The starting design was a 91-residue minibinder directed against an adenylyltransferase.

Target sequence: MRDLPNIYTGGTFDLFHEGHVELLRSCKRLAGDGKVVVSLNTDEFIARFKAGPPVQTFRERKLVLESCRYVDLVVPNIGEEDSKESIVNACKVMNDAGISGLIEVIAIGSDWAGRDYYGQMGFTKEWLDENDLILIYIDRRTGMSTTRIKERLRDE

Starting binder sequence: MKDNIIKVVDENGGILYLIFGNGKKISAERLKRVIEKLLKIAMNYPNEKTKIRILKELKKLIEKYRELDYDLDDFSVEEILEIIDEELKKQ

Co-folded model of the target and the binder:
Amino acid sequence: MRDLPNIYTGGTFDLFHEGHVELLRSCKRLAGDGKVVVSLNTDEFIARFKAGPPVQTFRERKLVLESCRYVDLVVPNIGEEDSKESIVNACKVMNDAGISGLIEVIAIGSDWAGRDYYGQMGFTKEWLDENDLILIYIDRRTGMSTTRIKERLRDE
Amino acid sequence: MKDNIIKVVDENGGILYLIFGNGKKISAERLKRVIEKLLKIAMNYPNEKTKIRILKELKKLIEKYRELDYDLDDFSVEEILEIIDEELKKQ
């Protein structure tokens, strides 16, 4: 097969930490020679669902992600809750950047355990079938999160 | 109907759940494309033990659907099975 197994994942990636690294490394291992494309939440979207802005701006979070060896492309999450729109946009940006192949895999992290990942992503099993997509849920245990970093700072 | 789920423990003790939809009976054409994608994932995976685990699960998937009378007898699926068997023999 000539097509590369490109992988899409989405998230906030505020206060970039080892848990983010573990997710992205798993994505890169699954992609092999394919590309890992991150759909990065905008400041405005984060403010709505987290009751406040992120610690780092979109520009700052994008720069950090682009420096990660496991990330090949960062695109803004223009679809917000609608992952279908964001995946279509990611494909367009990939094509404009000369990245060959299709997004074939959607990866989500362990904080989705026990959740309705179809409802939260805004797509259905039928939509995945129609677009030849595989969903990979990556269940990793790590002691680090953005919330835990913030808690450490308060405990001075 | 339940999702089709392949569960694989990776080389670091993490768990990968490879999910492909099954809200309606999956078509033979969709299943063939899923099989091809999973083979690509496995053959490009850098850790040999995890690659073998994925390949074993892929073989089970193919056998399961052949038992369910899916039309998986075409030439490309047979080539995939040969590739899997060759890799498993390297154990």

The binder's second strand paired with a target strand through backbone hydrogen bonds from Ile15, Tyr17 and Ile19 to target Asp139, Tyr137 and Leu135. On its first helix, Arg30, Arg33 and Lys37 faced target Asp129, Asp132 and Glu104, while the following loop lay against target Arg29 and Leu30. All structures and outcomes came from computational prediction, with nothing measured in the laboratory. Each variant was built on and compared with the template, the best design up to that point.

## Variant 1

Bearing R30N/I41T, the binder was predicted to bind far less strongly. Arg30 had formed salt bridges with target Asp129 and Asp132, and Ile41 had grazed a hydrophobic patch around target Leu30. The variant could not be placed reliably, so the cost of losing that charge is only an inference.

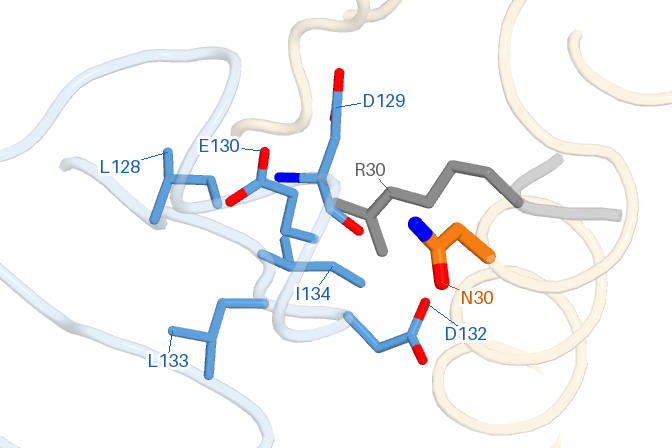
R30N laid onto the template's pose near target Asp129 and Asp132, with the old side chain gray, the new one orange and target residues blue. Only one of the repeated predictions is pictured each time, with dashes for its possible hydrogen bonds; the text follows the consensus of the predictions, so the two can differ.

## Variant 2

For R33K/K37Y, the computed verdict was unfavorable. Lys33 preserved the salt bridge to target Asp132. Tyr37 still rested on target Glu104 and Ile134 but lacked the lysine's hydrogen bond to the Asp132 backbone, a plausible cost. Binder Asp10 also lost its bridge to target Arg140.

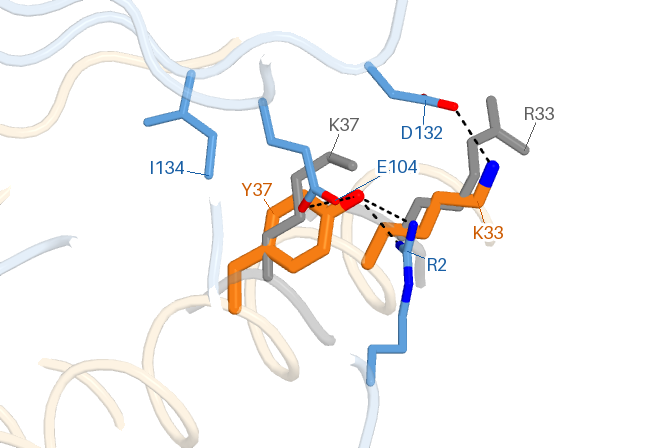
R33K and K37Y beside target Glu104, Asp132 and Ile134.

## Variant 3

The R33D/I41L variant was judged far worse than the template in predicted binding. Leu41 gained packing on target Leu30 and Val105, but Asp33 replaced a salt bridge with a negative charge beside target Asp132. Repulsion probably outweighed the added packing.

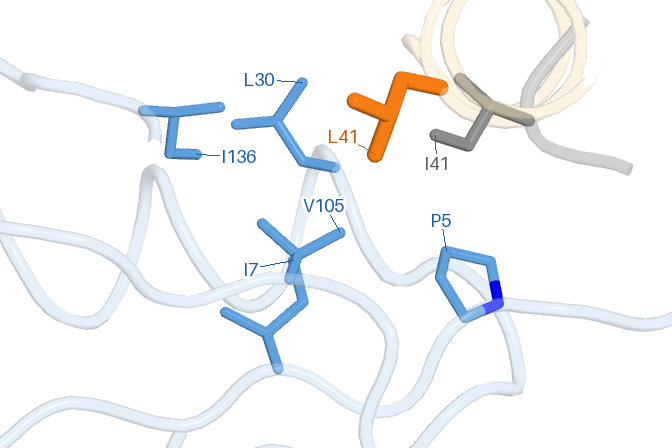
I41L near target Leu30, Val105 and Ile136.

## Variant 4

Under E11R/I15V/R30G, the interface was expected to become much weaker, and no dependable pose emerged. Arg11 reversed a charge that had paired with target Arg29, while Gly30 removed the side chain bridging target Asp129 and Asp132. Either could have outweighed the conservative change at strand position 15.

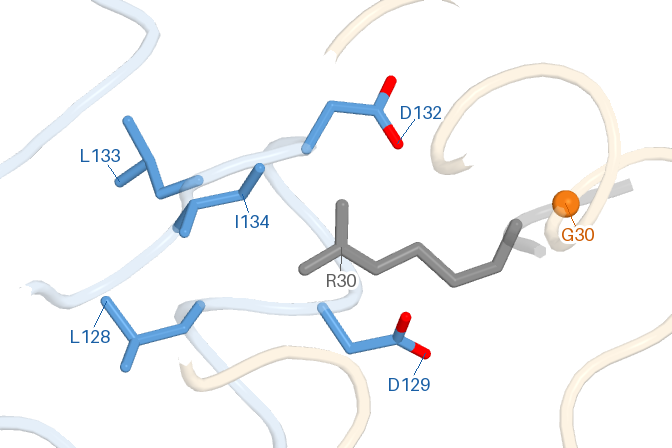
R30G near target Asp129 and Asp132.

## Variant 5

With I15E/L16V/L18F, the binder was predicted to bind more strongly, and this became the template. Phe18, on the paired strand, kept the leucine's contact with target Ile136 and also reached Leu30. That broader hydrophobic coverage may have compensated for Val16, which gave up most of its packing, and Glu15, which kept its backbone bond to target Asp139 but brought a like charge close.

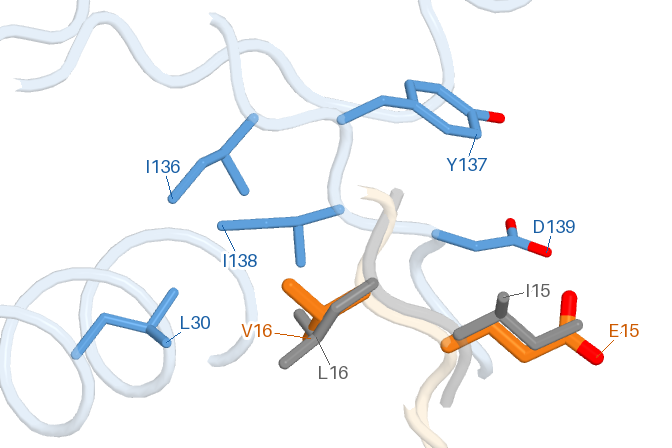
I15E and L16V near target Leu30, Ile138 and Asp139.

## Variant 6

The modelled verdict on K37N/N44K was strongly unfavorable, and the binder's placement was uncertain. In the template, Lys37 bridged target Glu104 and Asp132, and Asn44 lay against target Leu4. A short, neutral asparagine at 37 would be unlikely to hold both acids.

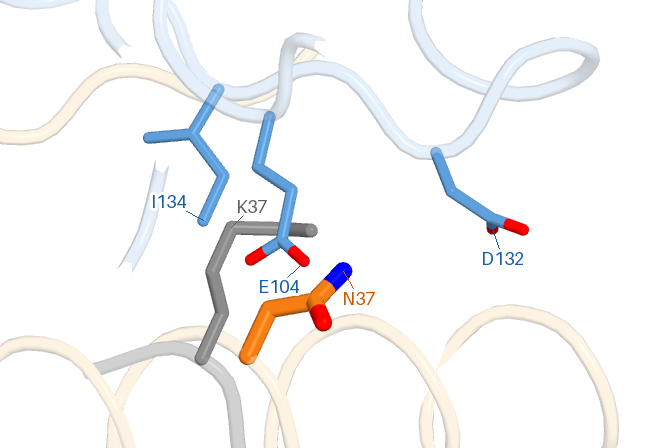
K37N near target Glu104, Asp132 and Ile134.

## Variant 7

Against the template, G21N/Y45L was judged far worse in computed binding. Asn21 added a hydrogen bond to target Asp129. In the loop, however, Leu45 touched only target Leu30, whereas tyrosine had also covered Arg29, and neighboring Pro46 lost Arg29 too. The broad ring may have seated this loop.

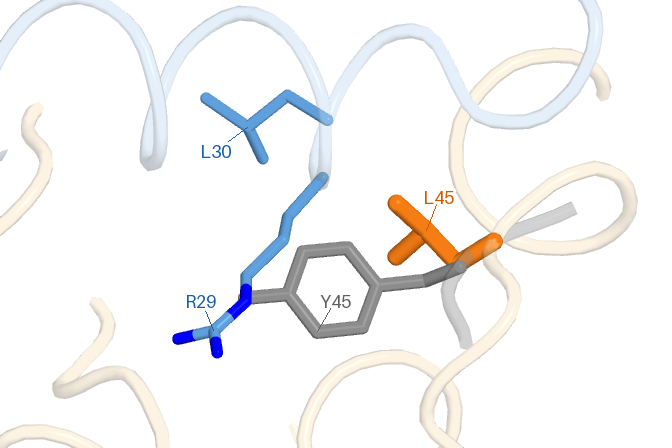
Y45L beside target Arg29 and Leu30.

## Variant 8

Under D3E/E15D/R30E, the predicted interface weakened. Binder Glu3 lost the aspartate's salt bridge to target Lys125, and Glu30 set a negative charge against target Asp129 where arginine had attracted it. A new bridge from Asp15 to target Arg141 was apparently insufficient compensation.

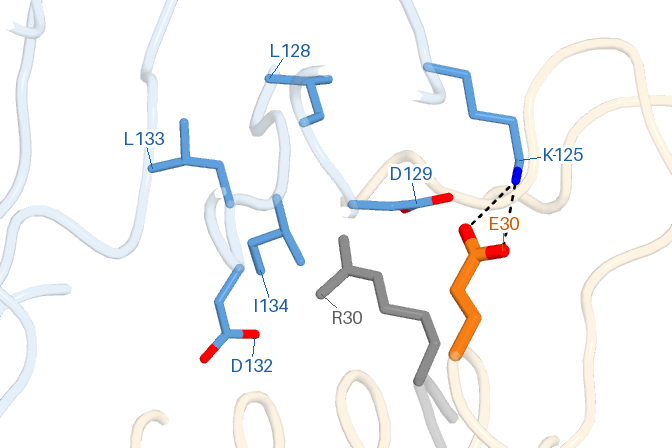
R30E near target Asp129 and Asp132.

## Variant 9

Carrying N12D/E15T, the binder was expected to bind more strongly, and both mutations were kept. Loop residue Asp12 traded a backbone-mediated hydrogen bond with target Arg141 for salt bridges to target Arg25 and Arg29. Thr15 maintained strand pairing while removing the like charge beside target Asp139. Both changes plausibly improved the charge match.

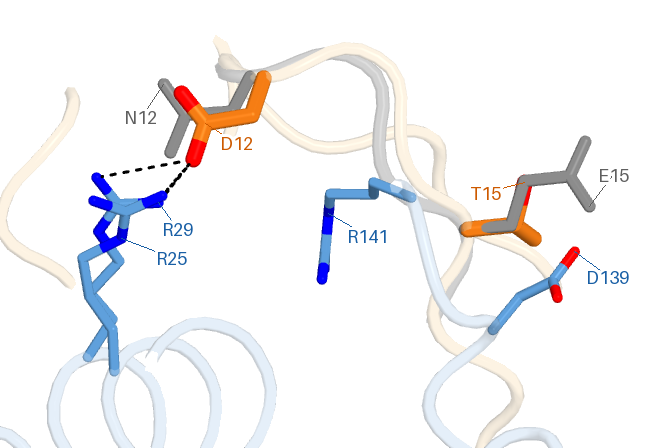
N12D and E15T with target Arg25, Arg29, Asp139 and Arg141.

## Variant 10

For V16K/R30A/K40R, the prediction was unfavorable. Lys16 packed against target Leu30, and Arg40 kept the lysine's bonds to target Asp3 and Glu104 while reaching target Arg2. Ala30 made no lasting contact, leaving the loss of the arginine's salt bridges as the likeliest cause.

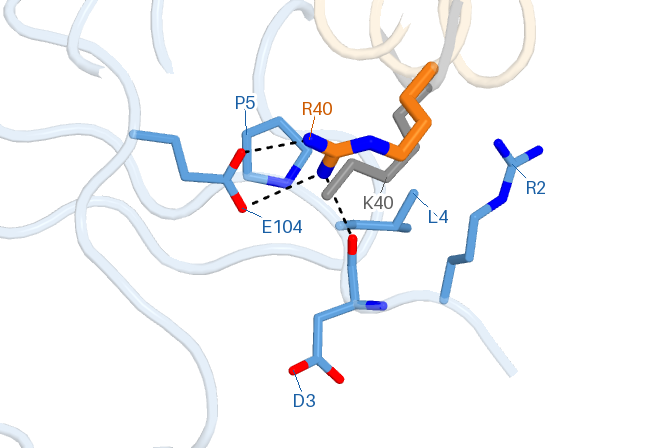
K40R near target Arg2, Asp3 and Glu104.

## Variant 11

The N22Y/Y45V variant was judged worse in modelled binding. Where Asn22 had touched only target Lys125, Tyr22 spread across Tyr118, Leu128, Asp129 and Leu135 as well. Yet Val45 lost target Arg29, and Lys37 lost its bridge to target Glu104. Extra contact at one site evidently did not offset losses elsewhere.

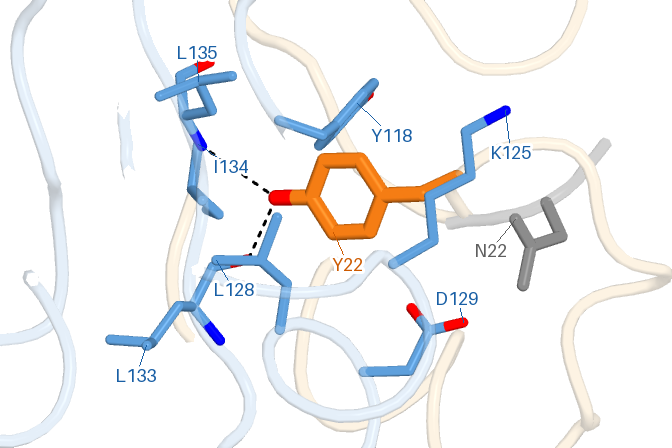
N22Y among target Tyr118, Lys125, Leu128, Asp129 and Leu135.

## Variant 12

Under E11M/F18Y, the interface was computed to become far weaker. Met11 stayed against target Arg29 but could not form the glutamate's salt bridge. Tyr18 retained contact with target Leu30 and Ile136, although its hydroxyl may have suited that nonpolar site poorly. The contacts alone did not explain so large a drop.

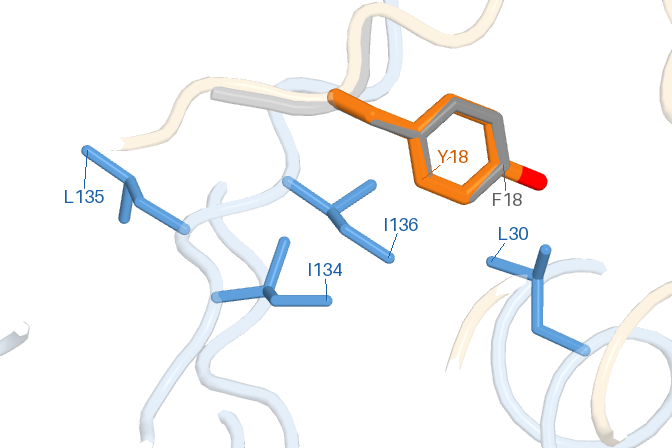
F18Y against target Leu30 and Ile136.

## Variant 13

Bearing D12N/R30H/R33Q, the binder was predicted to bind less strongly. Asn12 only brushed target Arg25 and Arg29, His30 hydrogen-bonded to target Asp129, and Gln33 hardly reached target Asp132. All three had given up salt bridges, suggesting that polarity was a poor substitute for charge.

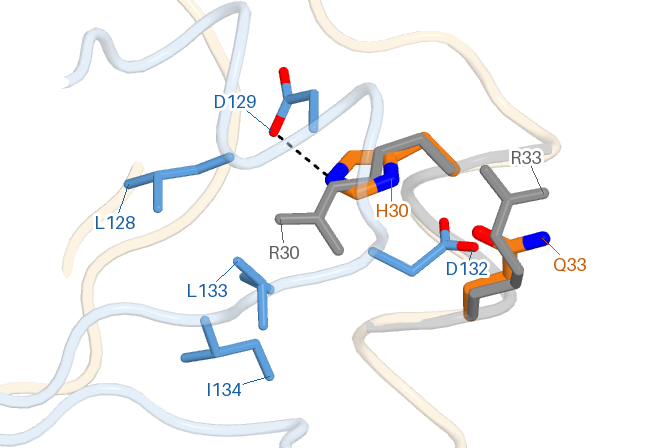
R30H and R33Q near target Asp129 and Asp132.

## Variant 14

The computed verdict on V34L/I41P was strongly unfavorable, with no trustworthy binding arrangement. Val34 had lightly touched target Ile134, and Ile41 had rested on target Leu30. Proline lacks the backbone NH needed within a helix and may have distorted this one.

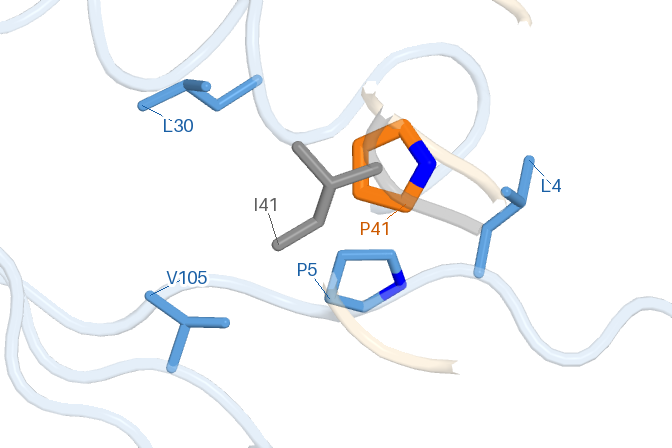
I41P near target Leu4, Pro5, Leu30 and Val105.

## Variant 15

Predicted binding of Y17V/Y45R was judged far worse than the template's. Val17 preserved both backbone pairing and packing with target Tyr137, albeit with a smaller side chain. Arg45 hydrogen-bonded to the target Arg29 backbone but lost Leu30, and binder Ile41 and Pro46 lost their packing, suggesting that the region had loosened.

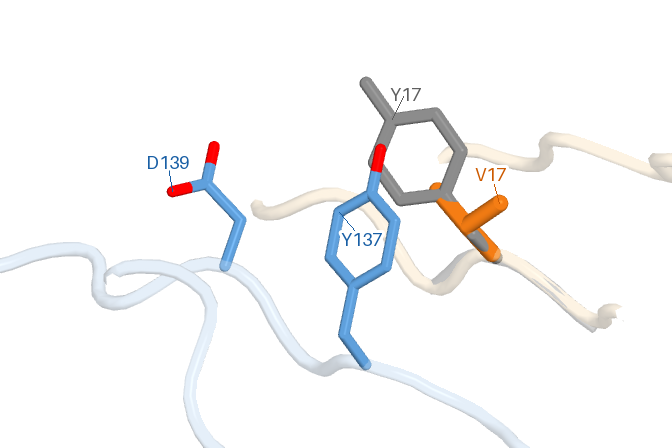
Y17V beside target Tyr137 and Asp139.

## Variant 16

Under V16Y/K40R, the interface was predicted to strengthen, and the variant became the template. Tyr16 packed on target Ser26, Leu30 and Ile138, where valine had made only glancing contact. Arg40 retained the bonds to target Asp3 and Glu104 and added contact with target Met1. Better filling at position 16 was a plausible cause, though the mutations were not separated.

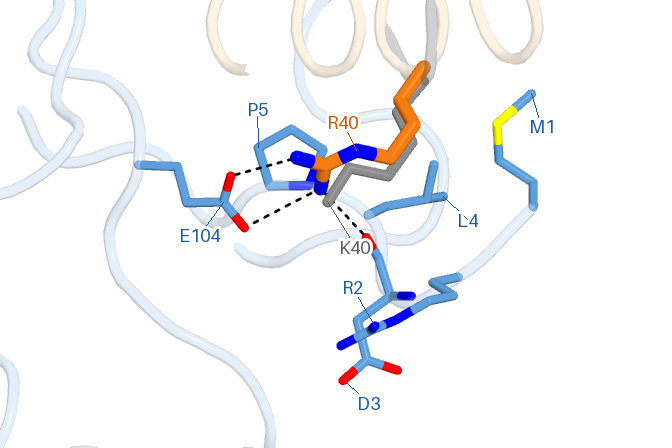
K40R near target Met1, Asp3 and Glu104.

## Final design and target preferences

The best design overall was variant 16, carrying N12D/I15T/L16Y/L18F/K40R relative to the start. Its predicted binding was far better than the starting design's, and its interface was modelled with confidence.

Final binder sequence: MKDNIIKVVDEDGGTYYFIFGNGKKISAERLKRVIEKLLRIAMNYPNEKTKIRILKELKKLIEKYRELDYDLDDFSVEEILEIIDEELKKQ

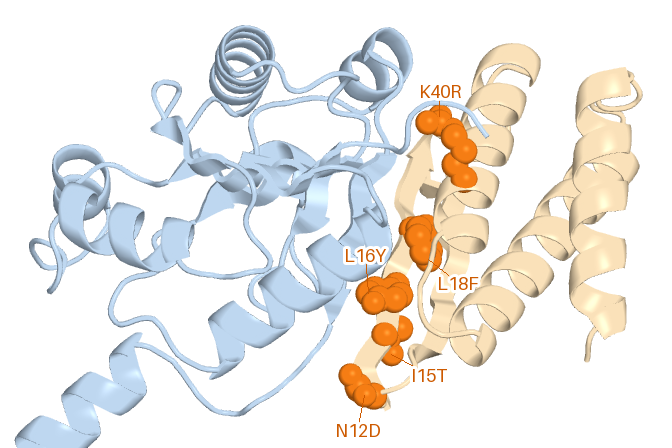
The final complex, with the target pale blue, the binder pale orange and side chains that differ from the start as orange spheres.

Because mutations were always combined, individual preferences remain inferences. The predictions favored a binder strand paired with target Leu135 to Asp139, with neutral threonine at 15, tyrosine retained at 17, and aromatic Tyr16 and Phe18 covering target Leu30, Ile136 and Ile138. They favored positive side chains at binder positions 30, 33, 37 and 40, facing target Asp129, Asp132 and Glu104. Acids suited binder positions 10 to 12, facing target Arg25, Arg29 and Arg140, as did binder Asp3 opposite target Lys125. Binder Tyr45 was best left spanning target Arg29 and Leu30. The predictions argued against neutralizing or reversing these charges, replacing Tyr45 with a smaller or charged residue, adding a hydroxyl at 18, or placing proline in the contacting helix.